User: The target is a MarR family transcriptional regulator from Bacillota: MDYLEEIDDRRFLFGSLFVVANKLDTLLDRDLSQFNMTSKQWLLACVIDNLFEAPPTIKEVAKEIGNSHQNVKQIALKLKEKGFLHMEKDPKDARVTRVSLTDESSRFWQGTQMHGAKFMFDVFDHITDEELAVTRRTIEKLSDNLDQMEKEREQ

The starting binder is a nanobody: QVQLAETGGGLVQPGGARTLSCAASESISRFFGLGWYRQAPGKPRELVAEIKITGRLNYGDSLKGRFTISRDNAANTVNLQMNNLAPEDTALYYCNAGDLWMPGGGGYWGQGTQVTVSS

Backbone model:
Amino acid sequence: MDYLEEIDDRRFLFGSLFVVANKLDTLLDRDLSQFNMTSKQWLLACVIDNLFEAPPTIKEVAKEIGNSHQNVKQIALKLKEKGFLHMEKDPKDARVTRVSLTDESSRFWQGTQMHGAKFMFDVFDHITDEELAVTRRTIEKLSDNLDQMEKEREQ
Amino acid sequence: QVQLAETGGGLVQPGGARTLSCAASESISRFFGLGWYRQAPGKPRELVAEIKITGRLNYGDSLKGRFTISRDNAANTVNLQMNNLAPEDTALYYCNAGDLWMPGGGGYWGQGTQVTVSS
């Protein structure tokens, strides 16, 4: 296999994912500032609310987001200060802190969901349904590949 | 657009039971949360039950044990079994389906189905 002949789109996408993610983060952070929220706080709320079988630990959230335990803890403390996050010690292991959304947080996100939906549609403006479908499949495959690479490093 | 259709409402005697069903126009396996909310006249909409794609279950206060949410992938429905109904359970019941990036019960809503428990 001649890797150099097949690398062009891979090379473009490899770097572009970082740039697009940074631009999106900046714009979303600016947009959420009117609600006294950050993009990182929104992301944390989504992950905590949707991706675990039970209230997760800070460590589990950090692994899922691909961020450091310390960064995730700082974001969680800010959400707790706003009354948007419960942080409670596990009743069976006091060394473990588990996180969940408060009812106030849920009401906030429900109240702003139309604004959030508009932002999302603006981001994807002028992209066809076929392009969206292909991009979704590609992102899922990339995520699977990264998970496998991490698993192999742990062996 | 995702459309959600609730069925199973109606008049029920106190102590009775009822199953609500919500059919979706798309596969329910795509949603990160499926749930039921209710609204009684003059009261805010409140969570009854939800099931996340992970299997995590959340119930409104004092409804656990009486109400059970389940999903049926083959029928493409999310169902709410309600037992030991009382007049305070009288409300319009709404189906909700949400996406990963819409926390806290955001997303798509059905038109609602009325459950009335005679006093």

Where do they meet?

Reply: None of these binders has been made or tested, so structures and binding effects alike are predictions. Numbering is sequential along each chain, with no antibody scheme.

The binder's CDR3 loop lies against target helices carrying Trp42 to Asn50 and Trp109 to Gln113. CDR2 meets target Asp49, Asn50 and the loop from Leu51 to Pro55, while CDR1 touches target Leu51. Each mutant is compared with the working design, the best binder so far.

User: Explain what mutating glycine 105 to arginine does to binding.

Reply: It greatly impairs predicted binding. Gly105 in CDR3 only grazes target Asp49, Gln110 and Gln113, and with arginine the binder has no reliable placement. The loop may need glycine's small size or flexibility here.

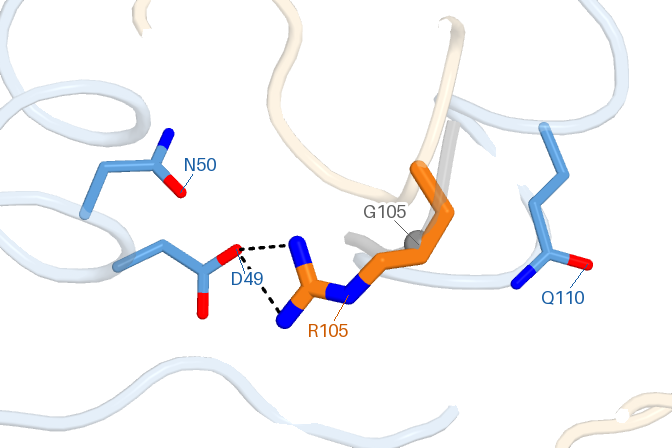
Glycine 105 to arginine, with the old residue gray, the new one orange, and target Asp49, Asn50 and Gln110 blue. Dashes in these pictures mark polar contacts in a single prediction; the discussion ignores those that don't recur across predictions.

User: Is it correct that the threonine 54 to asparagine mutant outperforms the working design?

Reply: No, it is predicted to underperform badly. Thr54 in CDR2 rests against target Leu51, Phe52 and Glu53 and hydrogen bonds to the Phe52 backbone. The mutant cannot be positioned with confidence, perhaps because asparagine lacks threonine's compact pairing of methyl and hydroxyl.

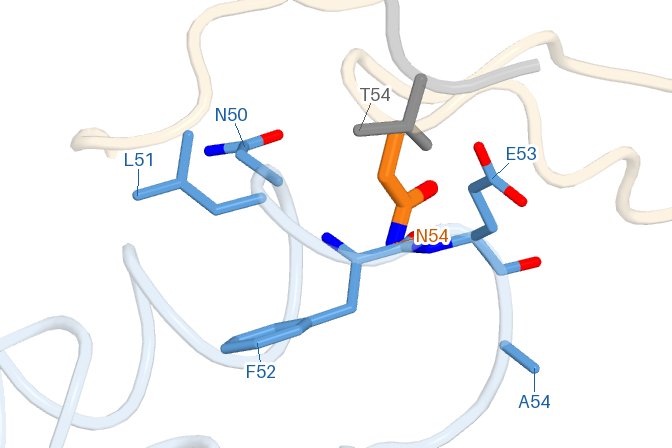
Threonine 54 to asparagine, overlaid on the earlier pose, with target Asn50 through Ala54.

User: Is the phenylalanine 32 to tyrosine mutant going to bind worse?

Reply: No, it is predicted to bind better, and it becomes the working design. Phe32 in CDR1 contacts target Leu51, whereas tyrosine also reaches Asn50. A ring with a polar tip plausibly suits these adjoining nonpolar and polar residues.

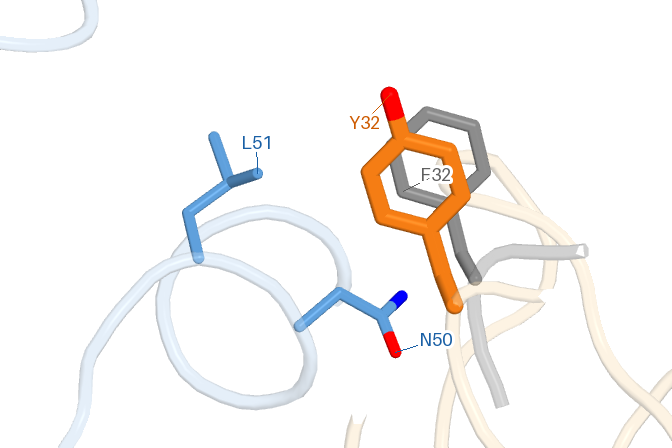
Phenylalanine 32 to tyrosine, with target Asn50 and Leu51.

User: Assess whether glycine 106 to proline damages binding.

Reply: It does; predicted binding suffers severely. Gly106 in CDR3 just brushes target Gln113, and proline leaves no convincing bound arrangement. Its ring restricts the backbone, which may prevent the loop from taking its binding shape.

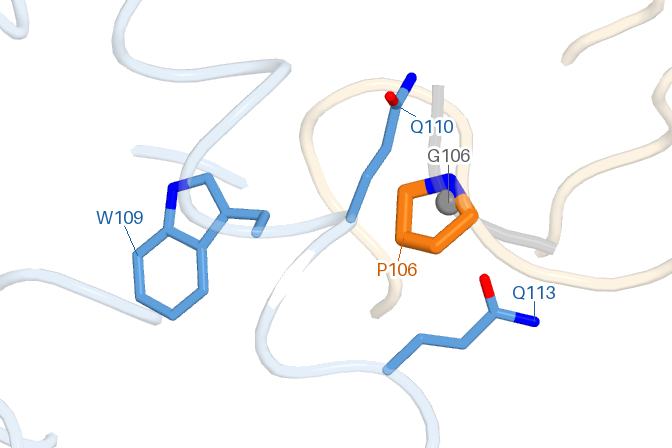
Glycine 106 to proline, with target Trp109, Gln110 and Gln113.

User: What does isoleucine 53 to arginine do to binding?

Reply: It enhances predicted binding and is carried forward. Ile53 in CDR2 has only marginal contact with target Asn50. Arginine sits near target Arg136, normally an unfavorable pairing. Elsewhere, binder Asp61 is no longer near the like charge of target Asp103, and binder Tyr37 loses contact with target Gln110. These contacts do not clearly explain the gain.

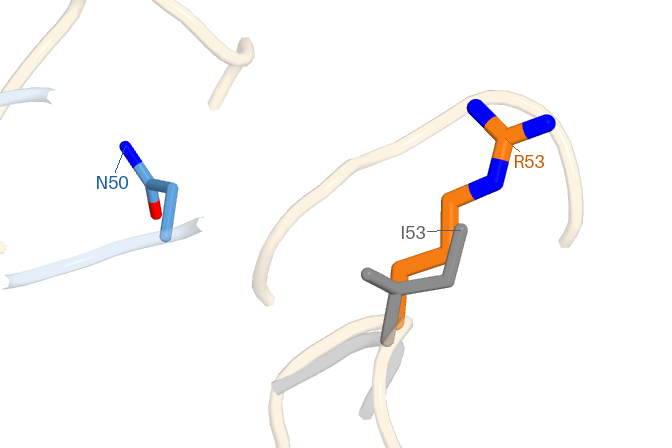
Isoleucine 53 to arginine, with target Asn50.

User: Does the proline 103 to alanine mutant outperform the working design?

Reply: No, predicted performance is on par, so proline stays. Pro103 in CDR3 nestles against target Trp42, Ala45, Cys46 and Trp109. Alanine keeps all but Trp42, while the backbones of binder Met102 and Gly106 gain hydrogen bonds to target Asn50 and Gln113, respectively. A small nonpolar side chain seems sufficient.

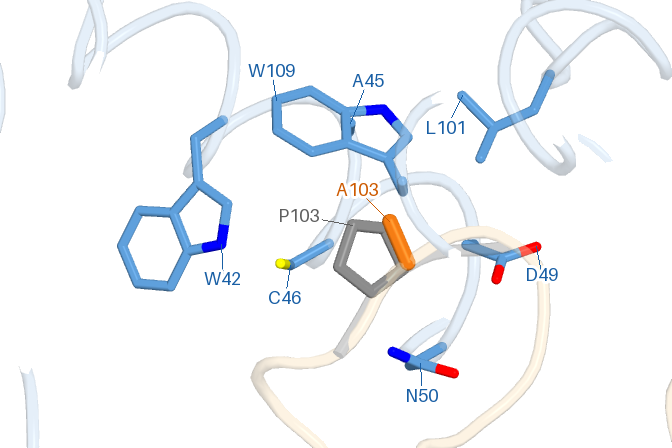
Proline 103 to alanine, with target Trp42, Ala45, Cys46 and Trp109.

User: Will the tryptophan 101 to tyrosine mutant bind worse?

Reply: No, it is expected to bind about equally, and tryptophan is retained. Either ring at this CDR3 position lies against target Trp42, Leu43 and Cys46, suggesting that the smaller aromatic covers this hydrophobic patch adequately.

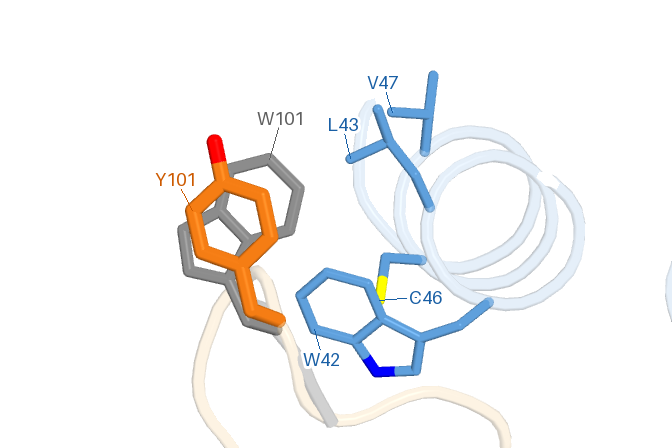
Tryptophan 101 to tyrosine, with target Trp42, Leu43, Cys46 and Val47.

User: Assess whether arginine 56 to tyrosine damages binding.

Reply: It does; computed binding suffers. Both residues at this CDR2 position lie along target Glu53, Ala54 and Pro55, but tyrosine loses arginine's hydrogen bond to the target Ile48 backbone. Neighboring contacts shift too, with binder Lys52 trading its hydrogen bond to target Asn50 for one to the Asp49 backbone. Arginine's long, flexible reach probably matters.

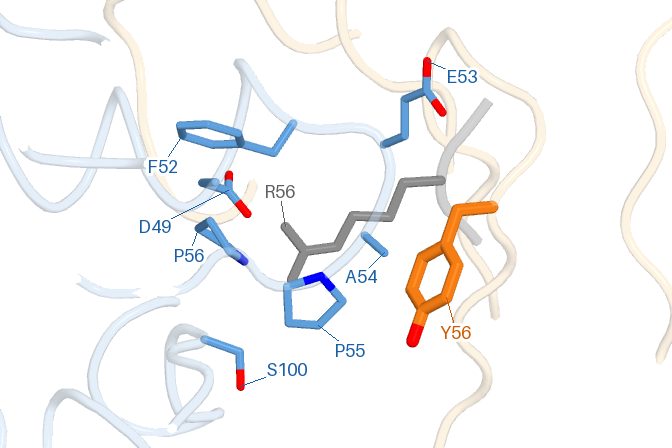
Arginine 56 to tyrosine, with target Asp49, Glu53, Ala54 and Pro55.

User: Explain the effect of proline 103 to lysine.

Reply: It impairs predicted binding. Lysine gains a salt bridge to target Asp49 but loses contact with Trp42. Binder Arg56 also pairs with Asp49, leaving target Ala54 and Pro55, and binder Gly104 loses its backbone hydrogen bond to Asp49. The new charge pairs apparently fail to repay that disruption.

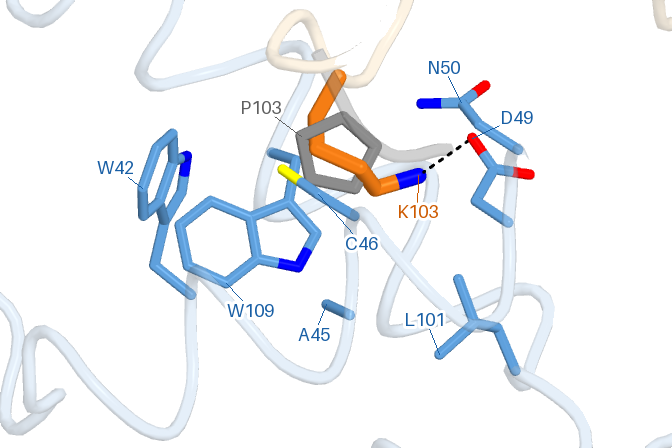
Proline 103 to lysine, with target Ala45, Cys46, Asp49 and Trp109.

User: Is it correct that leucine 100 to asparagine improves on the working design?

Reply: No, it is predicted to do far worse. Leu100 in CDR3 leans on target Leu51 and hydrogen bonds through its backbone to Asn50. The mutant has no dependable bound position, possibly because a polar amide cannot replace the hydrophobic contact between leucines.

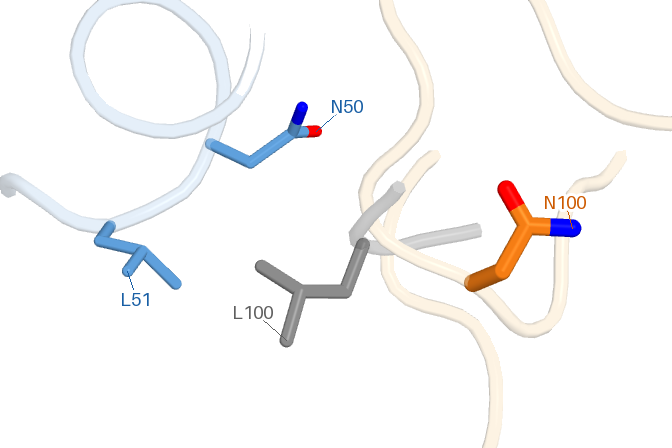
Leucine 100 to asparagine, with target Asn50 and Leu51.

User: Is the glycine 106 to alanine mutant going to bind worse?

Reply: No, predicted binding is better, and alanine joins the working design. Glycine only skims target Gln110 and Gln113, whereas alanine settles against target Trp109. Binder Met102 gains a backbone hydrogen bond to target Asn50, although binder Pro103 loses target Trp42. The methyl group likely adds packing without straining the loop.

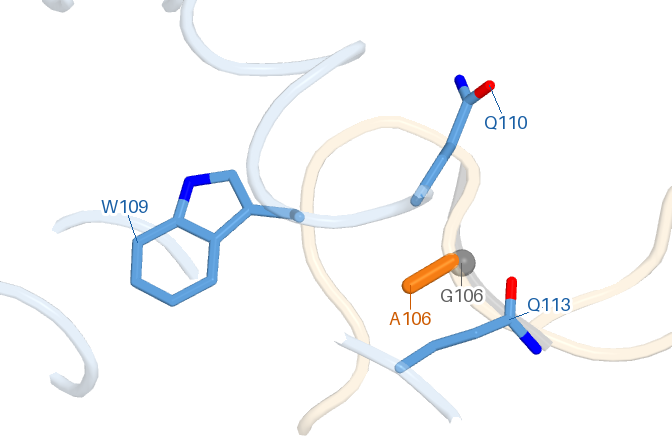
Glycine 106 to alanine, with target Trp109, Gln110 and Gln113.

User: Assess whether alanine 106 to proline damages binding.

Reply: It does; modelled binding suffers greatly. Alanine rests on target Trp109, but with proline the binder again lacks a trustworthy placement. Both residues are small and nonpolar, so proline's constrained backbone or missing amide hydrogen is the likelier problem.

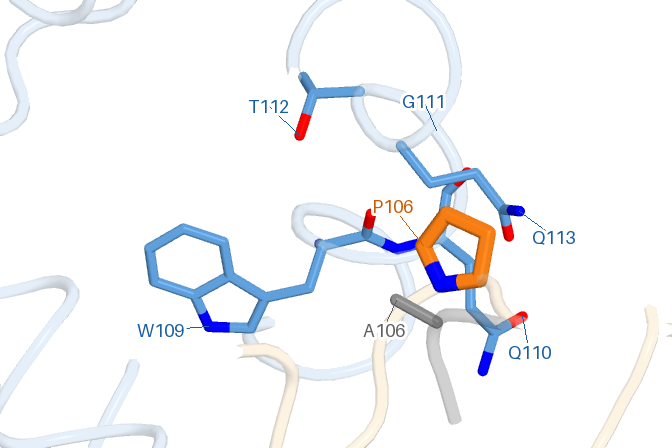
Alanine 106 to proline, overlaid on the earlier pose, with target Trp109 through Gln113.

User: What does proline 103 to arginine do to binding?

Reply: It sharply impairs predicted binding. Arginine keeps proline's contacts and adds a salt bridge to target Asp49 and a hydrogen bond to target Ser105. However, binder Gly104 and Gly107 lose their backbone hydrogen bonds to target Gln110 and Gln113, and binder Ala106 leaves target Trp109. Despite some gains elsewhere, the bulky side chain seems to unseat this stretch of CDR3.

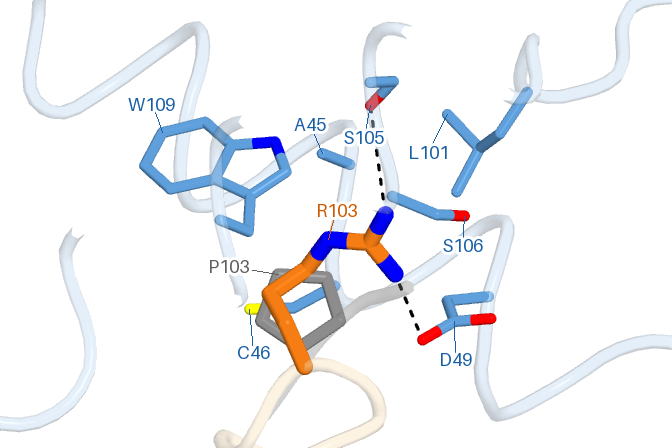
Proline 103 to arginine, with target Asp49, Ser105 and Trp109.

User: Does the lysine 52 to arginine mutant outperform the working design?

Reply: No, it is predicted to fall far short. Arginine preserves this CDR2 residue's salt bridge to target Asp49 and hydrogen bond to Asn50, and adds a bond to the Asp49 backbone. Yet among other shifts, binder Met102 and Gly104 lose backbone hydrogen bonds to target Asn50 and Gln110. The broader charged group may disturb CDR3.

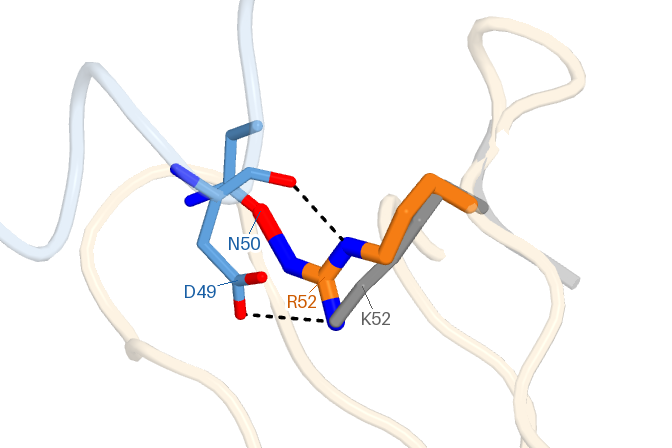
Lysine 52 to arginine, with target Asp49 and Asn50.

User: Will the glycine 107 to asparagine mutant bind worse?

Reply: Yes, far worse in the predictions. The Gly107 backbone in CDR3 hydrogen bonds to target Gln113, which asparagine hardly contacts. Binder Ala106 picks up a bond to Gln113 but leaves target Trp109, and the binder's own Trp109, in the framework, stops packing against target Gln110. A side chain here may reshape the loop.

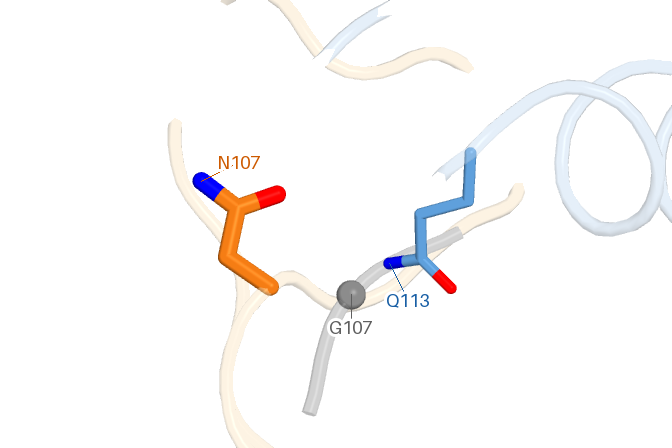
Glycine 107 to asparagine, with target Gln113.

User: Assess whether glycine 104 to threonine damages binding.

Reply: It does; predicted binding drops steeply. Gly104 in CDR3 makes backbone hydrogen bonds to target Asp49 and Gln110. Threonine swaps Gln110 for target Ser106 and adds a side-chain bond to Asp49, while binder Trp109 loses its hydrogen bond to target Gln113. A branched residue may alter how the loop sits on the helix.

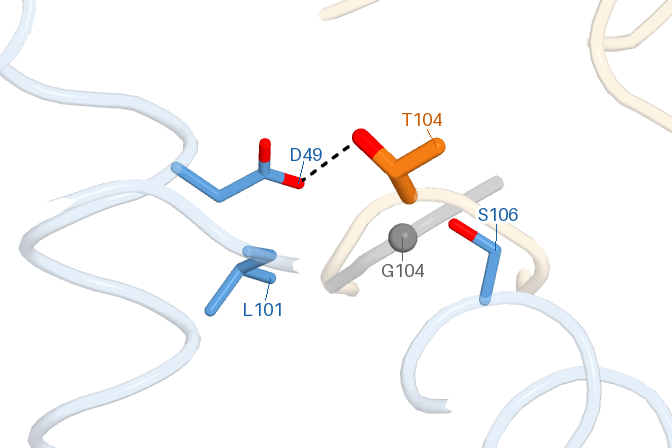
Glycine 104 to threonine, with target Asp49, Leu101 and Ser106.

User: Explain what glycine 107 to aspartate does to binding.

Reply: It greatly impairs computed binding. The backbone hydrogen bond to target Gln113 disappears, as does the packing of binder Ala106 against target Trp109 and binder Trp109 against target Gln110. A new salt bridge from binder Asp99 to target Arg136 does not compensate. Neutral asparagine shares these losses, which points to glycine's absence more than to charge.

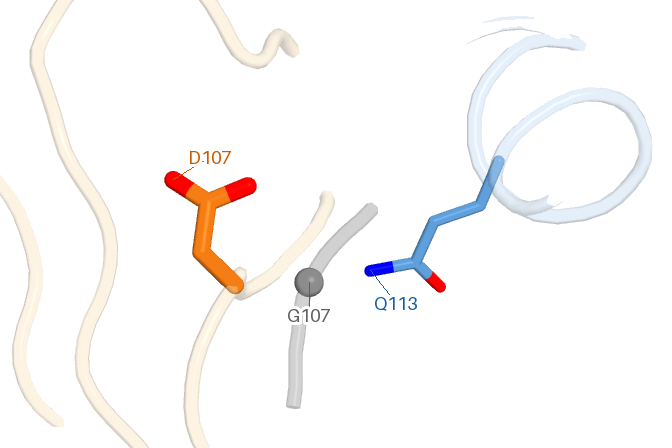
Glycine 107 to aspartate, with target Gln113.

User: Is it correct that the proline 103 to threonine mutant outperforms the working design?

Reply: No, it is predicted to underperform. Threonine keeps target Cys46 and Trp109 and hydrogen bonds to Asp49, but loses Ala45. As with lysine and arginine, a polar group seems a poor trade for compact nonpolar packing.

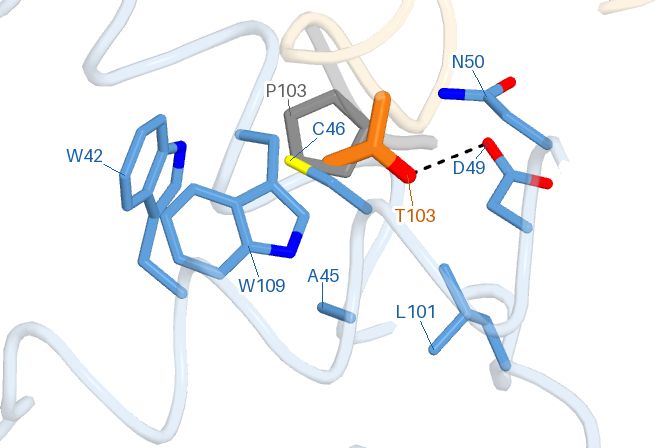
Proline 103 to threonine, with target Ala45, Cys46, Asp49 and Trp109.

User: Which design is best overall?

Reply: The best combines phenylalanine 32 to tyrosine, isoleucine 53 to arginine and glycine 106 to alanine: QVQLAETGGGLVQPGGARTLSCAASESISRFYGLGWYRQAPGKPRELVAEIKRTGRLNYGDSLKGRFTISRDNAANTVNLQMNNLAPEDTALYYCNAGDLWMPGGAGYWGQGTQVTVSS

It is predicted to bind far better than the starting nanobody, with moderate confidence in the modelled interface.

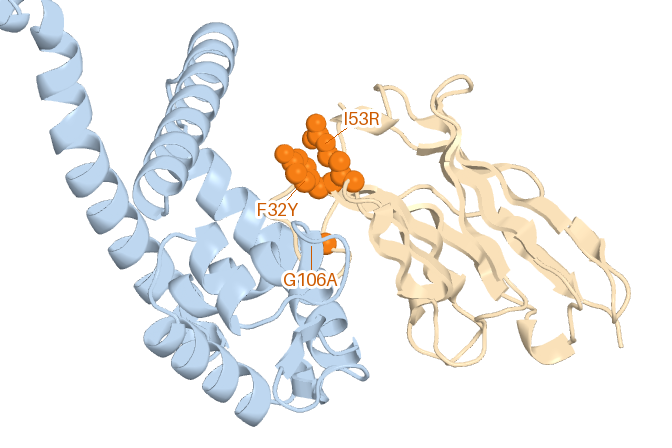
The final complex, with the target pale blue, the binder pale orange and the mutated side chains as orange spheres.

User: What does this target want from a binder?

Reply: The predictions favor a close-fitting CDR3, with an aromatic at binder position 101 against target Trp42, Leu43 and Cys46, proline or alanine at 103, and alanine at 106 against target Trp109. Binder Gly104 and Gly107 supply backbone hydrogen bonds to target Asp49, Gln110 and Gln113, while binder Leu100 and Tyr32 cover target Asn50 and Leu51.

In CDR2, they favor Lys52 paired with target Asp49, and Thr54 and Arg56 hydrogen bonding to the target backbone. Binder Arg53 is also preferred, for unclear reasons.

They disfavor proline at binder position 106, arginine at 52 or 105, asparagine at 54 or 100, tyrosine at 56, and polar or charged replacements at 103, 104 and 107. An extra bond to target Asp49 appears not to be worth disturbing the surrounding fit.